Biochemist: An aspartate in one of the target's loops draws the eye here, because the antibody meets it with arginines. The target is the ribonuclease P protein component from Peptoniphilus, the protein partner in an enzyme that trims precursor tRNA. Here are the sequences, numbered straight along each chain.

Target: MQEILKKDRDFQKVYKKKNVTGNRVFTMFLNKNNLPTTRVGFVITKKFGNAVTRNKFKRRLRMILRDYDLKPGYDVVLILKKDKSYIDYSELKRSFEHVLRKKGLI

Starting design: VH: QVQLVQSGAEVKKPGASVKVSCKASGYTFTFRDANWVRQAPGQGLEWMGLIIPDNGYTNYAQKLQGRVTMTTDTSTSTAYMELRSLRSDDTAVYYCARRGTLRGLAYWGQGTLVTVSS VL: DIQMTQSPSSLSASVGDRVTITCKASQNIDYRLGWYQQKPGKAPKRLIYSADGLGSGVPSRFSGSGSGTEFTLTISNLQPEDFATYYCQQDLGTTWTFGQGTKLEIK

Folding the sequences together gives this model.
Amino acid sequence: MQEILKKDRDFQKVYKKKNVTGNRVFTMFLNKNNLPTTRVGFVITKKFGNAVTRNKFKRRLRMILRDYDLKPGYDVVLILKKDKSYIDYSELKRSFEHVLRKKGLI
Amino acid sequence: QVQLVQSGAEVKKPGASVKVSCKASGYTFTFRDANWVRQAPGQGLEWMGLIIPDNGYTNYAQKLQGRVTMTTDTSTSTAYMELRSLRSDDTAVYYCARRGTLRGLAYWGQGTLVTVSS
Amino acid sequence: DIQMTQSPSSLSASVGDRVTITCKASQNIDYRLGWYQQKPGKAPKRLIYSADGLGSGVPSRFSGSGSGTEFTLTISNLQPEDFATYYCQQDLGTTWTFGQGTKLEIK
């Protein structure tokens, strides 16, 4: 069971812990939240692309997340690297899986 | 290769307790919940509850509150389900199951028959 | 608890047929619905996750659809190995529930 992380202060709490990993596509921060659920936030900066492109990738990431059961008890922030707007859905999905596996969230 | 191997069949009298084990292999035990599902003879599946080994969270079916305890031993990668004050209608096959990377109960133990009779 | 009601309780069909099994939730569960197959003496097997996602190693003749409160499992081109009992299961609530099952028998 997981939810979308929405509040800016919750994002800042995750960054503060400096528990970070990454791959070619994502930087990922995570922090234990002591909740029965994991909350996921996506960050796509203006350097990634225009608003149309950013909304396209945000929608893709939410569709990808829908099908996964993440290990409960974490707040997770996934940041798309700025030079990756060329990647397709399949590569985005594989990279999503890969970065989450590095920390055992899936 | 994910595997869930359960303890053997048991015969119990009404009023007794039973503790079924489920030994996990092929994954990091603390990364996934352990679910228990039972099935009475000729009947459908009944979800009993889950335990999250990482933090000890449990969530039990309302019908079983007060009679069931789920625990884990992370040093042996083993989940346990104990059902107390057994009645004849607790006769069932008891399964442990684990959620997959994708949603749903993707991995199941072989089942443990528990028979409750006088 | 969220109650799951399957229909029909049983049905008979022939090899090659197309069959449909329906599952209704007592409240909106969005896409949080799985389908499971069980053969006698065996553990259940996950067929469908998230209402419409095909499980690993599951033949493409199985498909799921629906959202909210009504869901459908469709089996096309029935094979001899498909005669089994099918269960839906919701995973939205704090407690999970299975439907009562649908037995699919050879005609």
């Amino acid at each position: 069971m997981q939810e979308i992380l929405k509040k800016d202060r919750d994002f800042q709490k995750v960054y503060k812990k400096k528990n970070v990993t990454g791959n070619r596509v994502f930087t990922m921060f995570l922090n234990k939240n002591n909740l029965p659920t994991t909350r996921v936030g996506f960050v796509i900066t203006k350097k990634f692309g225009n608003a149309v492109t950013r909304n396209k990738f945000k929608r893709r990431l939410r569709m990808i997340l829908r099908d996964y059961d993440l290990k409960p008890g974490y707040d997770v922030v996934l940041i798309l690297k700025k030079d990756k707007s060329y990647i397709d859905y399949s590569e985005l999905k594989r990279s999503f899986e890969h970065v989450l596996r590095k920390k055992g969230l899936i | 290769q994910v595997q869930l191997v359960q303890s053997g069949a048991e015969v119990k009298k009404p009023g007794a307790s039973v503790k079924v084990s489920c030994k996990a292999s092929g994954y990091t035990f603390t990364f996934r919940d352990a679910n228990w599902v039972r099935q009475a003879p000729g009947q459908g599946l009944e979800w009993m509850g889950l335990i999250i080994p990482d933090n000890g969270y449990t969530n039990y079916a309302q019908k079983l509150q007060g009679r069931v305890t789920m625990t884990t031993d992370t040093s042996t990668s083993t989940a346990y389900m104990e059902l107390r004050s057994l009645r004849s209608d607790d006769t069932a096959v008891y399964y442990c199951a684990r959620r997959g990377t994708l949603r749903g109960l993707a991995y199941w133990g072989q089942g443990t028959l528990v028979t409750v009779s006088s | 608890d969220i109650q799951m009601t399957q229909s029909p309780s049983s049905l008979s069909a022939s090899v090659g047929d197309r069959v449909t099994i329906t599952c209704k939730a007592s409240q909106n569960i969005d896409y949080r619905l799985g389908w499971y197959q069980q053969k006698p003496g065996k553990a259940p097997k996950r067929l469908i996750y998230s209402a419409d996602g095909l499980g690993s190693g599951v033949p493409s003749r199985f498909s799921g659809s629906g959202s909210g409160t009504e869901f459908t499992l469709t089996i096309s081109n029935l094979q001899p190995e498909d005669f089994a009992t099918y269960y839906c299961q919701q995973d939205l609530g704090t407690t999970w529930t299975f439907g009562q099952g649908t037995k699919l028998e050879i005609k």

Structural biologist: The structures here, and the effect of each mutation, are computed from a prediction model's view of the interface; nothing is measured. The aspartate is target Asp69. In the starting model, VH Arg99 and VH Arg103 both form salt bridges with it. Around it, VH Leu102 lies against target Asp67 and Tyr68, while VL Asp52 pairs with target Arg66. On the other flank, VH Phe31 covers target Lys71 and Gly104, and VH Tyr57 meets target Pro36.

Biochemist: Start in the third heavy-chain loop, CDR-H3. The first round puts leucine in place of VH Arg99 and leucine in place of VH Thr101. What follows?

Structural biologist: The modelled interaction gets much weaker, so the starting design remains the current lead. Arg99 had its salt bridge with target Asp69. Thr101 touched target Tyr68 and Ile106 and shared a backbone hydrogen bond with Asp69. Neither leucine can be placed reliably. A likely reason is that leucine has no charge to offer the aspartate, though the pair can't be separated.

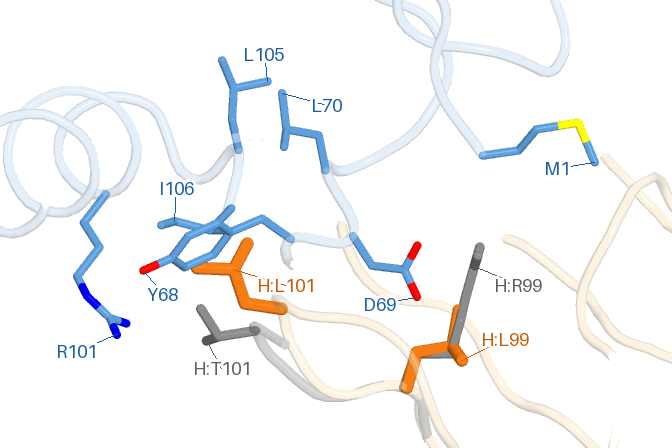
Close-up of leucine in place of VH Arg99 and VH Thr101, laid onto the earlier pose, near target Tyr68, Asp69 and Ile106; old side chains are gray, new ones orange and target residues blue. Here and below, any dashes link polar atoms that lie close in one sampled model; some don't hold up in repeat predictions, and the text doesn't count them.

Biochemist: Round two keeps leucine in place of VH Arg99, but pairs it with asparagine in place of VL Leu92, in CDR-L3. Thr101 is left alone.

Structural biologist: Again the modelled interaction gets weaker, though the drop is less severe, and the lead stays put. Arg99 gives up the same salt bridge with target Asp69, while VL Leu92 only grazed target Met1. Neither new side chain has a dependable position. The missing charge at 99 is the likelier cause, since Leu92 had little contact to lose.

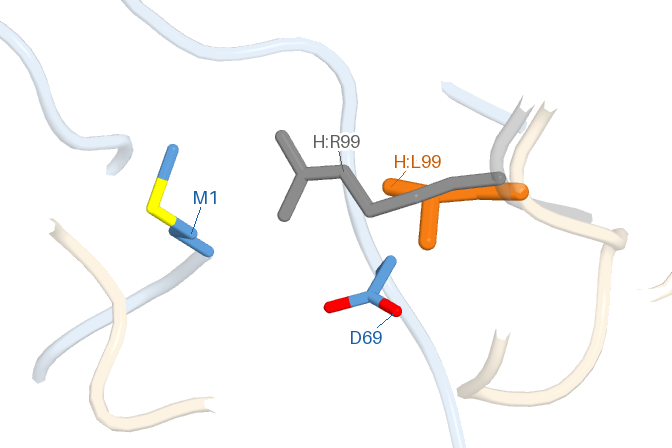
Close-up of leucine in place of VH Arg99, with target Met1 and Asp69.

Biochemist: Next to Arg99 sits a glycine. Round three has isoleucine in place of VH Gly100 and glycine in place of VH Leu102, which moves the bulk along the loop.

Structural biologist: That makes the modelled interaction much weaker, and the current lead is kept. Gly100 lightly touched target Asp69, and Leu102 rested on target Asp67 and Tyr68. The model can't settle either replacement. Glycine at 102 has no side chain to cover Tyr68, which probably hurts; isoleucine may also crowd position 100.

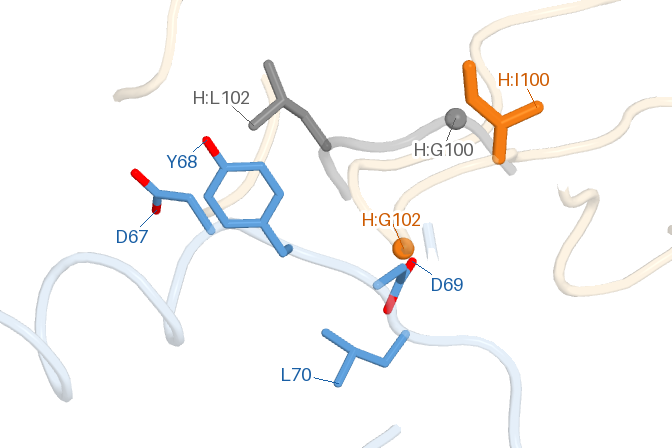
Close-up of isoleucine in place of VH Gly100 and glycine in place of VH Leu102, laid onto the earlier pose, near target Asp67, Tyr68 and Asp69.

Biochemist: Round four trims one side chain and charges another: alanine in place of VH Thr101, and lysine in place of VL Tyr49, a framework residue beside CDR-L2.

Structural biologist: The result is a weaker modelled interaction, and neither mutation is carried forward. Thr101 had its contacts with target Tyr68 and Ile106, plus the backbone bond to Asp69; VL Tyr49 lay against target Asp67. Lysine's charge might seem to suit that aspartate, yet its position is uncertain, as is alanine's. Alanine's smaller surface may leave Tyr68 and Ile106 less well covered.

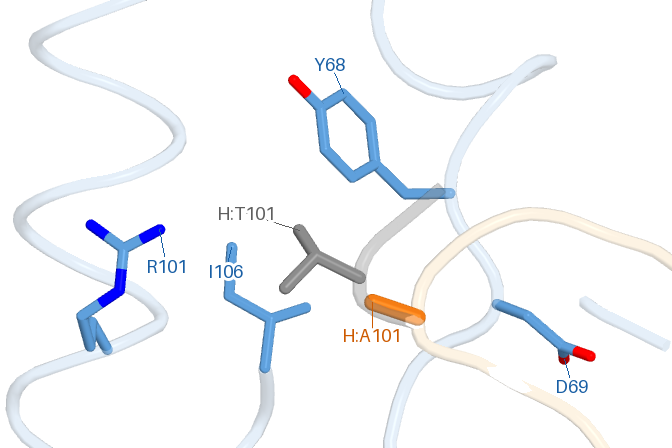
Close-up of alanine in place of VH Thr101, with target Tyr68, Asp69 and Ile106.

Biochemist: Now the opposite at that position. Round five brings tryptophan in place of VH Thr101, along with histidine in place of VH Arg103.

Structural biologist: Much weaker, according to the model, and the lead doesn't change. Arg103 had been busy: a salt bridge with target Asp69, a side-chain hydrogen bond to the backbone of target Arg66 and a backbone bond with target Asp67. Neither new residue is placed with confidence. Histidine is mostly uncharged at neutral pH, so it is probably a poorer partner for the acid; tryptophan's bulk may add to the trouble.

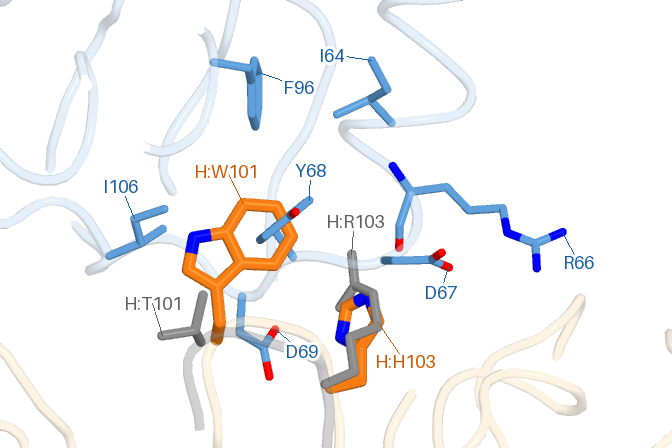
Close-up of tryptophan in place of VH Thr101 and histidine in place of VH Arg103, laid onto the earlier pose, near target Arg66, Asp67, Tyr68 and Asp69.

Biochemist: Round six tests an aromatic: tyrosine in place of VH Leu102, with proline in place of VL Arg32 in CDR-L1.

Structural biologist: The modelled interaction is essentially unchanged, so the mutations are not adopted. Tyr102 stays against target Asp67 and Tyr68, as leucine did, and adds a hydrogen bond to target Glu97. VL Arg32 had merely brushed target Met1, and proline has no lasting contact. Elsewhere, VL Thr94 picks up Met1 while VH Thr101 loses target Ile106. Gains and losses may simply offset each other.

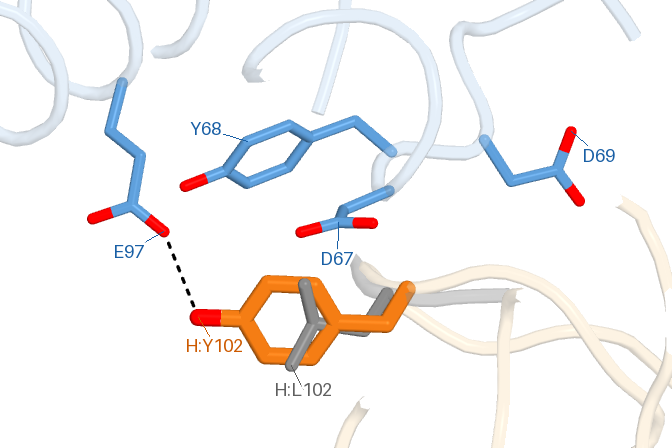
Close-up of tyrosine in place of VH Leu102, with target Asp67, Tyr68, Asp69 and Glu97.

Biochemist: Round seven has glutamate in place of VH Asp54, in CDR-H2, and glutamate in place of VH Gly100. The first keeps its charge; the second gains one.

Structural biologist: This pair leaves the modelled interaction much weaker, and the lead holds. Asp54 formed a salt bridge with target Lys71, while Gly100 sat lightly by target Asp69. The model is unsure of both glutamates. The one at 100 would bring bulk and a negative charge close to an aspartate, a plausible source of repulsion, but the longer acid at 54 can't be cleared.

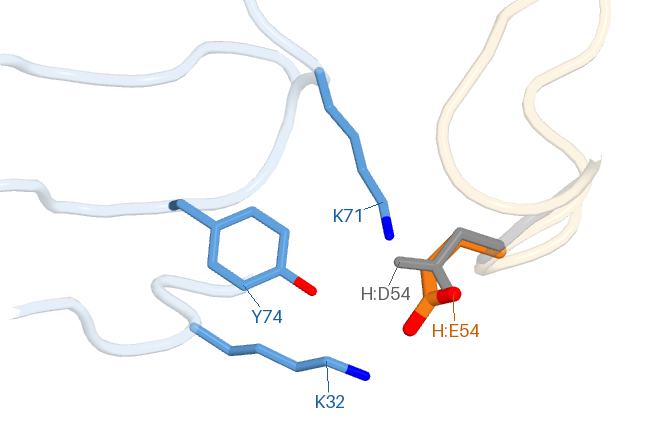
Close-up of glutamate in place of VH Asp54, laid onto the earlier pose, with target Lys32, Lys71 and Tyr74.

Biochemist: Tyrosine in place of VH Leu102 returns in round eight, this time with leucine in place of VH Gly104, farther along CDR-H3.

Structural biologist: Here the modelled interaction gets weaker, and the current lead survives. Leu102 had its usual place on target Asp67 and Tyr68, and Gly104 just reached target Asp69. Neither replacement is confidently positioned. As tyrosine at 102 was neutral in its earlier pairing, the added bulk at 104 is the likelier burden, though only tentatively.

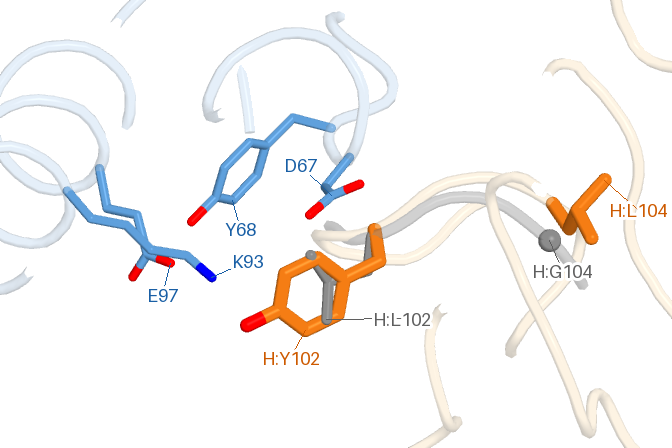
Close-up of tyrosine in place of VH Leu102 and leucine in place of VH Gly104, with target Asp67, Tyr68 and Glu97.

Biochemist: Move to the other flank. Round nine puts leucine in place of VH Phe31, in CDR-H1, and alanine in place of VL Trp96, in CDR-L3.

Structural biologist: The modelled interaction gets much stronger, and both mutations enter the current lead. Phe31 covered target Lys71 and Gly104; Leu31 keeps Lys71 but swaps Gly104 for target Ile106. VL position 96 has no steady contact before or after. Nearby, VH Arg32 now lies on target Asp69, VH Ile52 reaches target Pro36, and the backbone of VH Gly104 bonds to Asp69. Leucine's smaller, greasy side chain may suit Ile106 better, but a contribution from Ala96 can't be excluded.

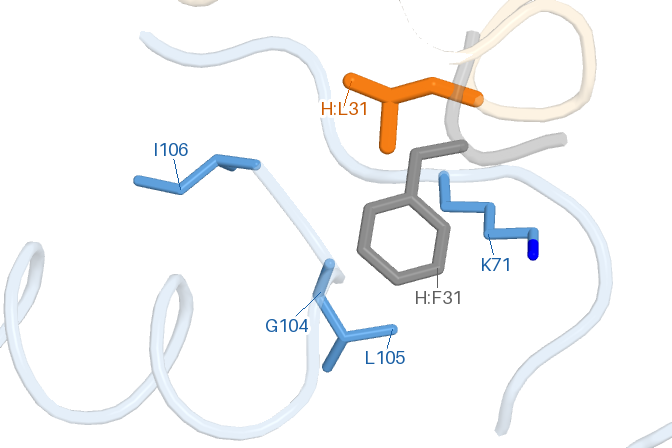
Close-up of leucine in place of VH Phe31, with target Lys71, Gly104, Leu105 and Ile106.

Biochemist: Round ten, on that new lead, has phenylalanine in place of VH Leu31, restoring the original residue, and leucine in place of VH Ile52 in CDR-H2.

Structural biologist: The modelled interaction gets weaker, so Leu31 and Ile52 both stay. Phe31 goes back to target Lys71 and Gly104, giving up Ile106. Leu52 holds the same neighbours as isoleucine: target Met1, Pro36 and Pro72. VH Arg32 loses its packing and side-chain hydrogen bond at Asp69, and VH Asp54 moves off Lys71. The larger ring at 31 may disturb its surroundings, though Leu52 came along with it.

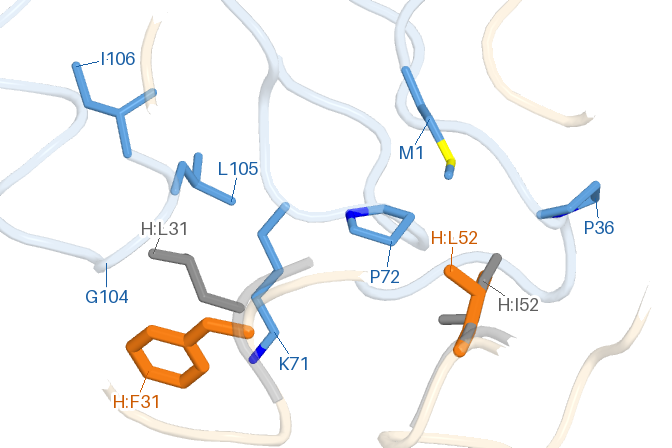
Close-up of phenylalanine in place of VH Leu31 and leucine in place of VH Ile52, with target Met1, Pro36, Lys71, Pro72 and Ile106.

Biochemist: In round eleven, CDR-H3 takes leucine in place of VH Thr101 and histidine in place of VH Gly104.

Structural biologist: Much weaker in the model, so the lead remains. Interestingly, Leu101 retains all that threonine had: target Tyr68, Ile106 and the backbone bond with Asp69. His104 loses glycine's backbone bond to Asp69. VH Arg103 also loses its contacts with target Asp67, and VH Arg32 its packing on Asp69; a new hydrogen bond from VL Arg32 to the backbone of target Gln2 doesn't make up for it. Histidine's size is a possible cause, since glycine leaves more room.

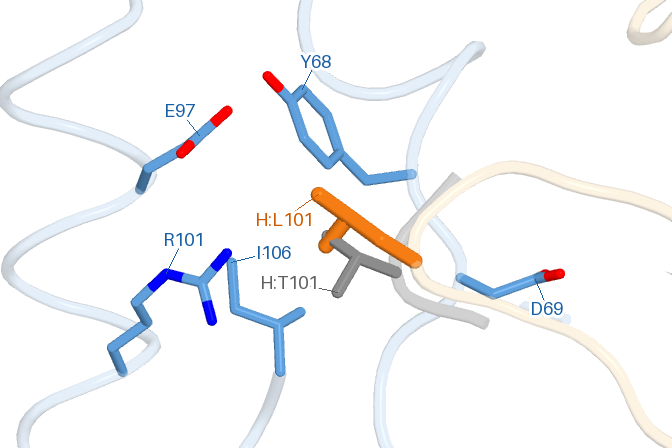
Close-up of leucine in place of VH Thr101, with target Tyr68, Asp69, Glu97 and Ile106.

Biochemist: Round twelve swaps one positive side chain for another, lysine in place of VH Arg32, and adds phenylalanine in place of VH Leu105.

Structural biologist: The modelled interaction gets stronger, and both mutations join the lead. Arg32 packed on target Asp69 and bonded to its backbone; Lys32 keeps that bond and gains a salt bridge with the same residue. Position 105 has no steady contact either way. The backbone bond from VH Gly104 is lost, but VL Asp91 no longer crowds Asp69 with a like charge. Better charge pairing at Asp69 may explain the gain, with Phe105's share unknown.

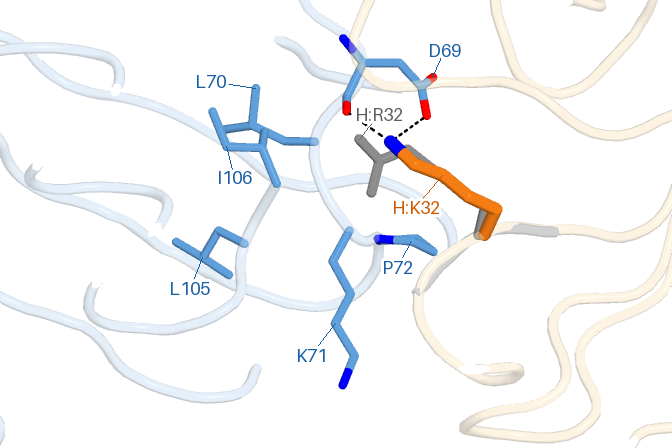
Close-up of lysine in place of VH Arg32, with target Asp69, Leu70, Lys71 and Ile106.

Biochemist: Round thirteen turns to the light chain: aspartate in place of VL Tyr31, in CDR-L1, and serine in place of VL Thr94, in CDR-L3.

Structural biologist: The modelled interaction gets much weaker, and the lead is untouched. Tyr31 lay on target Arg66, and Thr94 on target Pro36. Neither replacement has a trustworthy position. Aspartate's charge should suit an arginine in principle, so the loss of tyrosine's broad aromatic surface may matter more.

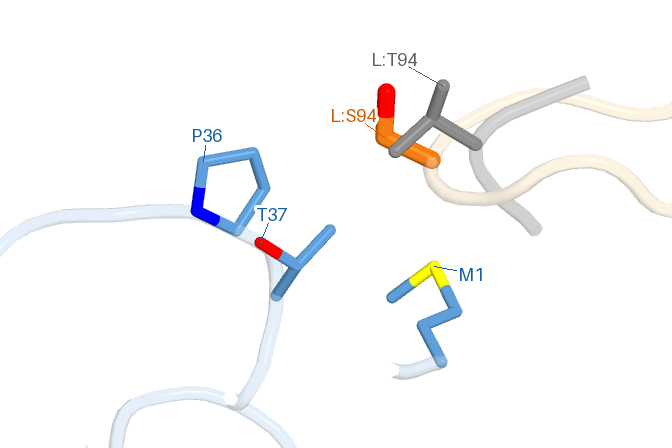
Close-up of serine in place of VL Thr94, with target Met1, Pro36 and Thr37.

Biochemist: Back to the arginines for round fourteen: lysine in place of VH Arg99 and glycine in place of VH Arg103.

Structural biologist: Once more the modelled interaction gets much weaker, and nothing is adopted. Arg99 held its salt bridge with target Asp69; Arg103 packed on target Asp67 and shared a backbone bond with it. The model commits to neither new residue. Lysine preserves the charge at 99, so the side chain stripped from 103 is a reasonable suspect, but not a proven one.

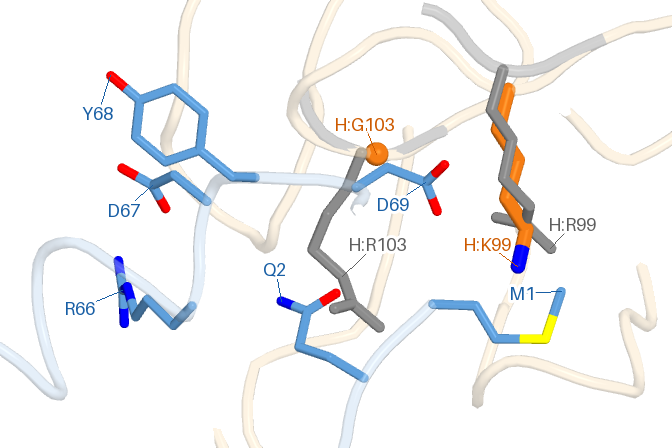
Close-up of lysine in place of VH Arg99 and glycine in place of VH Arg103, laid onto the earlier pose, near target Arg66, Asp67, Tyr68 and Asp69.

Biochemist: Round fifteen has isoleucine in place of VH Arg99, and phenylalanine in place of VL Tyr31, which removes only a hydroxyl.

Structural biologist: The drop is large: a much weaker modelled interaction, with the lead retained. The salt bridge from Arg99 to target Asp69 is at stake again, as is Tyr31's contact with target Arg66, and both newcomers are poorly placed. Isoleucine, like leucine, can't answer the aspartate's charge, which probably accounts for much of this.

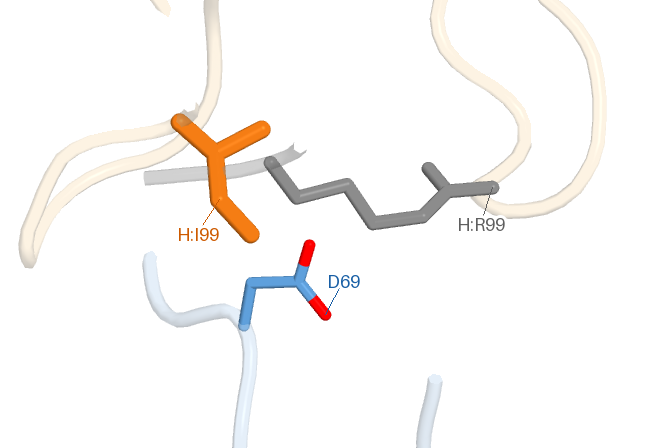
Close-up of isoleucine in place of VH Arg99, with target Asp69.

Biochemist: Round sixteen stays in CDR-H2, with lysine in place of VH Asp54 and phenylalanine in place of VH Tyr57.

Structural biologist: It makes the modelled interaction much weaker, so neither is kept. In this lead Asp54 only skims target Lys32, Lys71 and Tyr74, while Tyr57 lies against target Pro36. Both replacements lack a firm position. Lysine at 54 would face the target's own lysines, so repulsion is a fair inference; the lost tyrosine hydroxyl may also count.

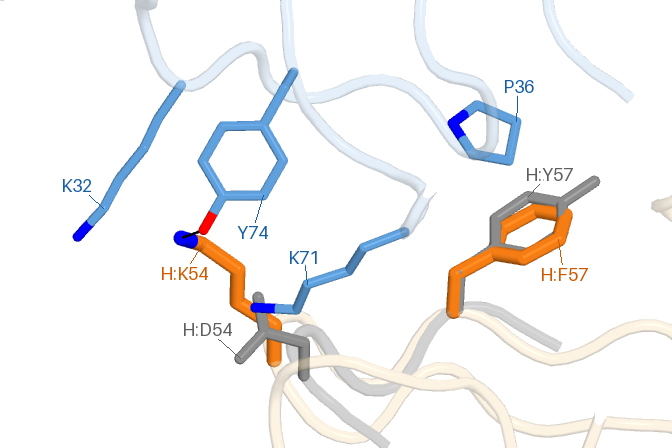
Close-up of lysine in place of VH Asp54 and phenylalanine in place of VH Tyr57, with target Lys32, Pro36, Lys71 and Tyr74.

Biochemist: And round seventeen: glycine in place of VH Thr30, beside CDR-H1's key residues, with phenylalanine in place of VL Tyr49.

Structural biologist: The modelled interaction gets weaker, and the lead stands. Phe49 still rests on target Asp67, and Thr30 had only skimmed target Lys71. The changes show up next door: VH Leu31 leaves Lys71 and Ile106, and VH Lys32 trades its salt bridge with Asp69 for packing on Asp69, Leu70 and Lys71. Losing that charge pairing probably costs more than the packing returns.

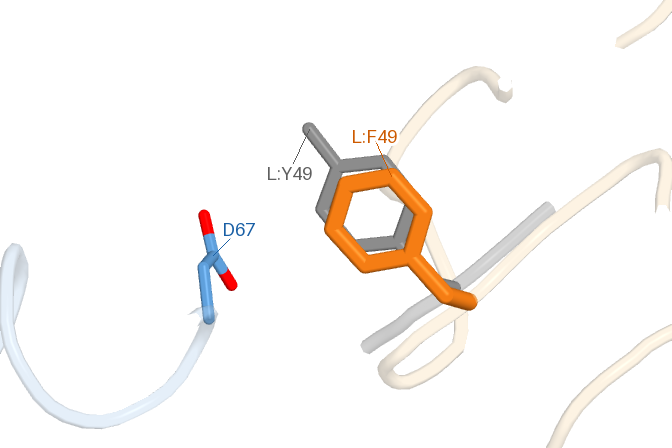
Close-up of phenylalanine in place of VL Tyr49, with target Asp67.

Biochemist: Which design is best overall, then?

Structural biologist: The lead from round twelve. It carries Leu31, Lys32 and Phe105 in VH and Ala96 in VL, and its predicted interaction is much stronger than the starting design's. The model is only moderately confident in the interface, and whether it truly binds is unknown.

Final design: VH: QVQLVQSGAEVKKPGASVKVSCKASGYTFTLKDANWVRQAPGQGLEWMGLIIPDNGYTNYAQKLQGRVTMTTDTSTSTAYMELRSLRSDDTAVYYCARRGTLRGFAYWGQGTLVTVSS VL: DIQMTQSPSSLSASVGDRVTITCKASQNIDYRLGWYQQKPGKAPKRLIYSADGLGSGVPSRFSGSGSGTEFTLTISNLQPEDFATYYCQQDLGTTATFGQGTKLEIK

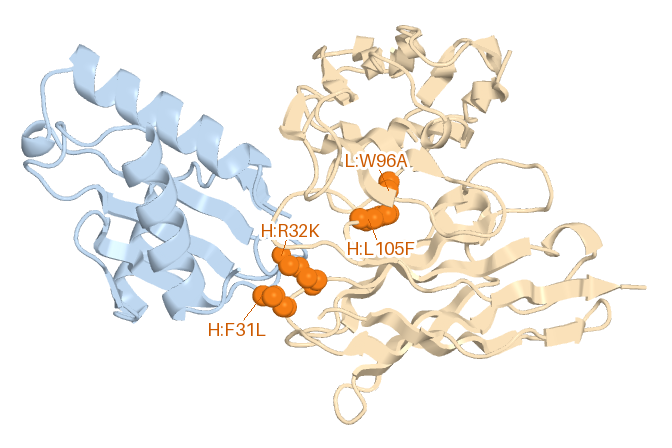
The whole final complex, with the target pale blue, the binder pale orange and the side chains that differ from the start shown as orange spheres.

Biochemist: So what does this target want from a binder?

Structural biologist: The predictions favor positive charge around target Asp69. Arginine at VH 99 is the best supported choice: leucine, isoleucine and lysine all came with losses, though always alongside another mutation. Arginine at VH 103 also looks worth keeping, and lysine at VH 32 appears to suit the same aspartate.

Biochemist: And the greasy contacts?

Structural biologist: They favor leucine over phenylalanine at VH 31, against target Lys71 and Ile106, and a nonpolar residue at VH 52, by target Met1, Pro36 and Pro72. At VH 102, leucine or tyrosine can cover Tyr68, while glycine looks poor. Threonine at VH 101 outlasted smaller and larger replacements, none tested alone. Tyrosines at VH 57, VL 31 and VL 49 are also best left in place, with the same caveat.

Biochemist: What should be avoided?

Structural biologist: Side chains at VH 100 and 104, where every replacement for glycine accompanied a loss; uncharged residues at VH 99; and lysine at VH 54, near the target's lysines. Even glutamate there came with a large drop, so aspartate is the safer choice. All of this is what the model favors, and because the mutations came in pairs, single changes would be the clearest next test.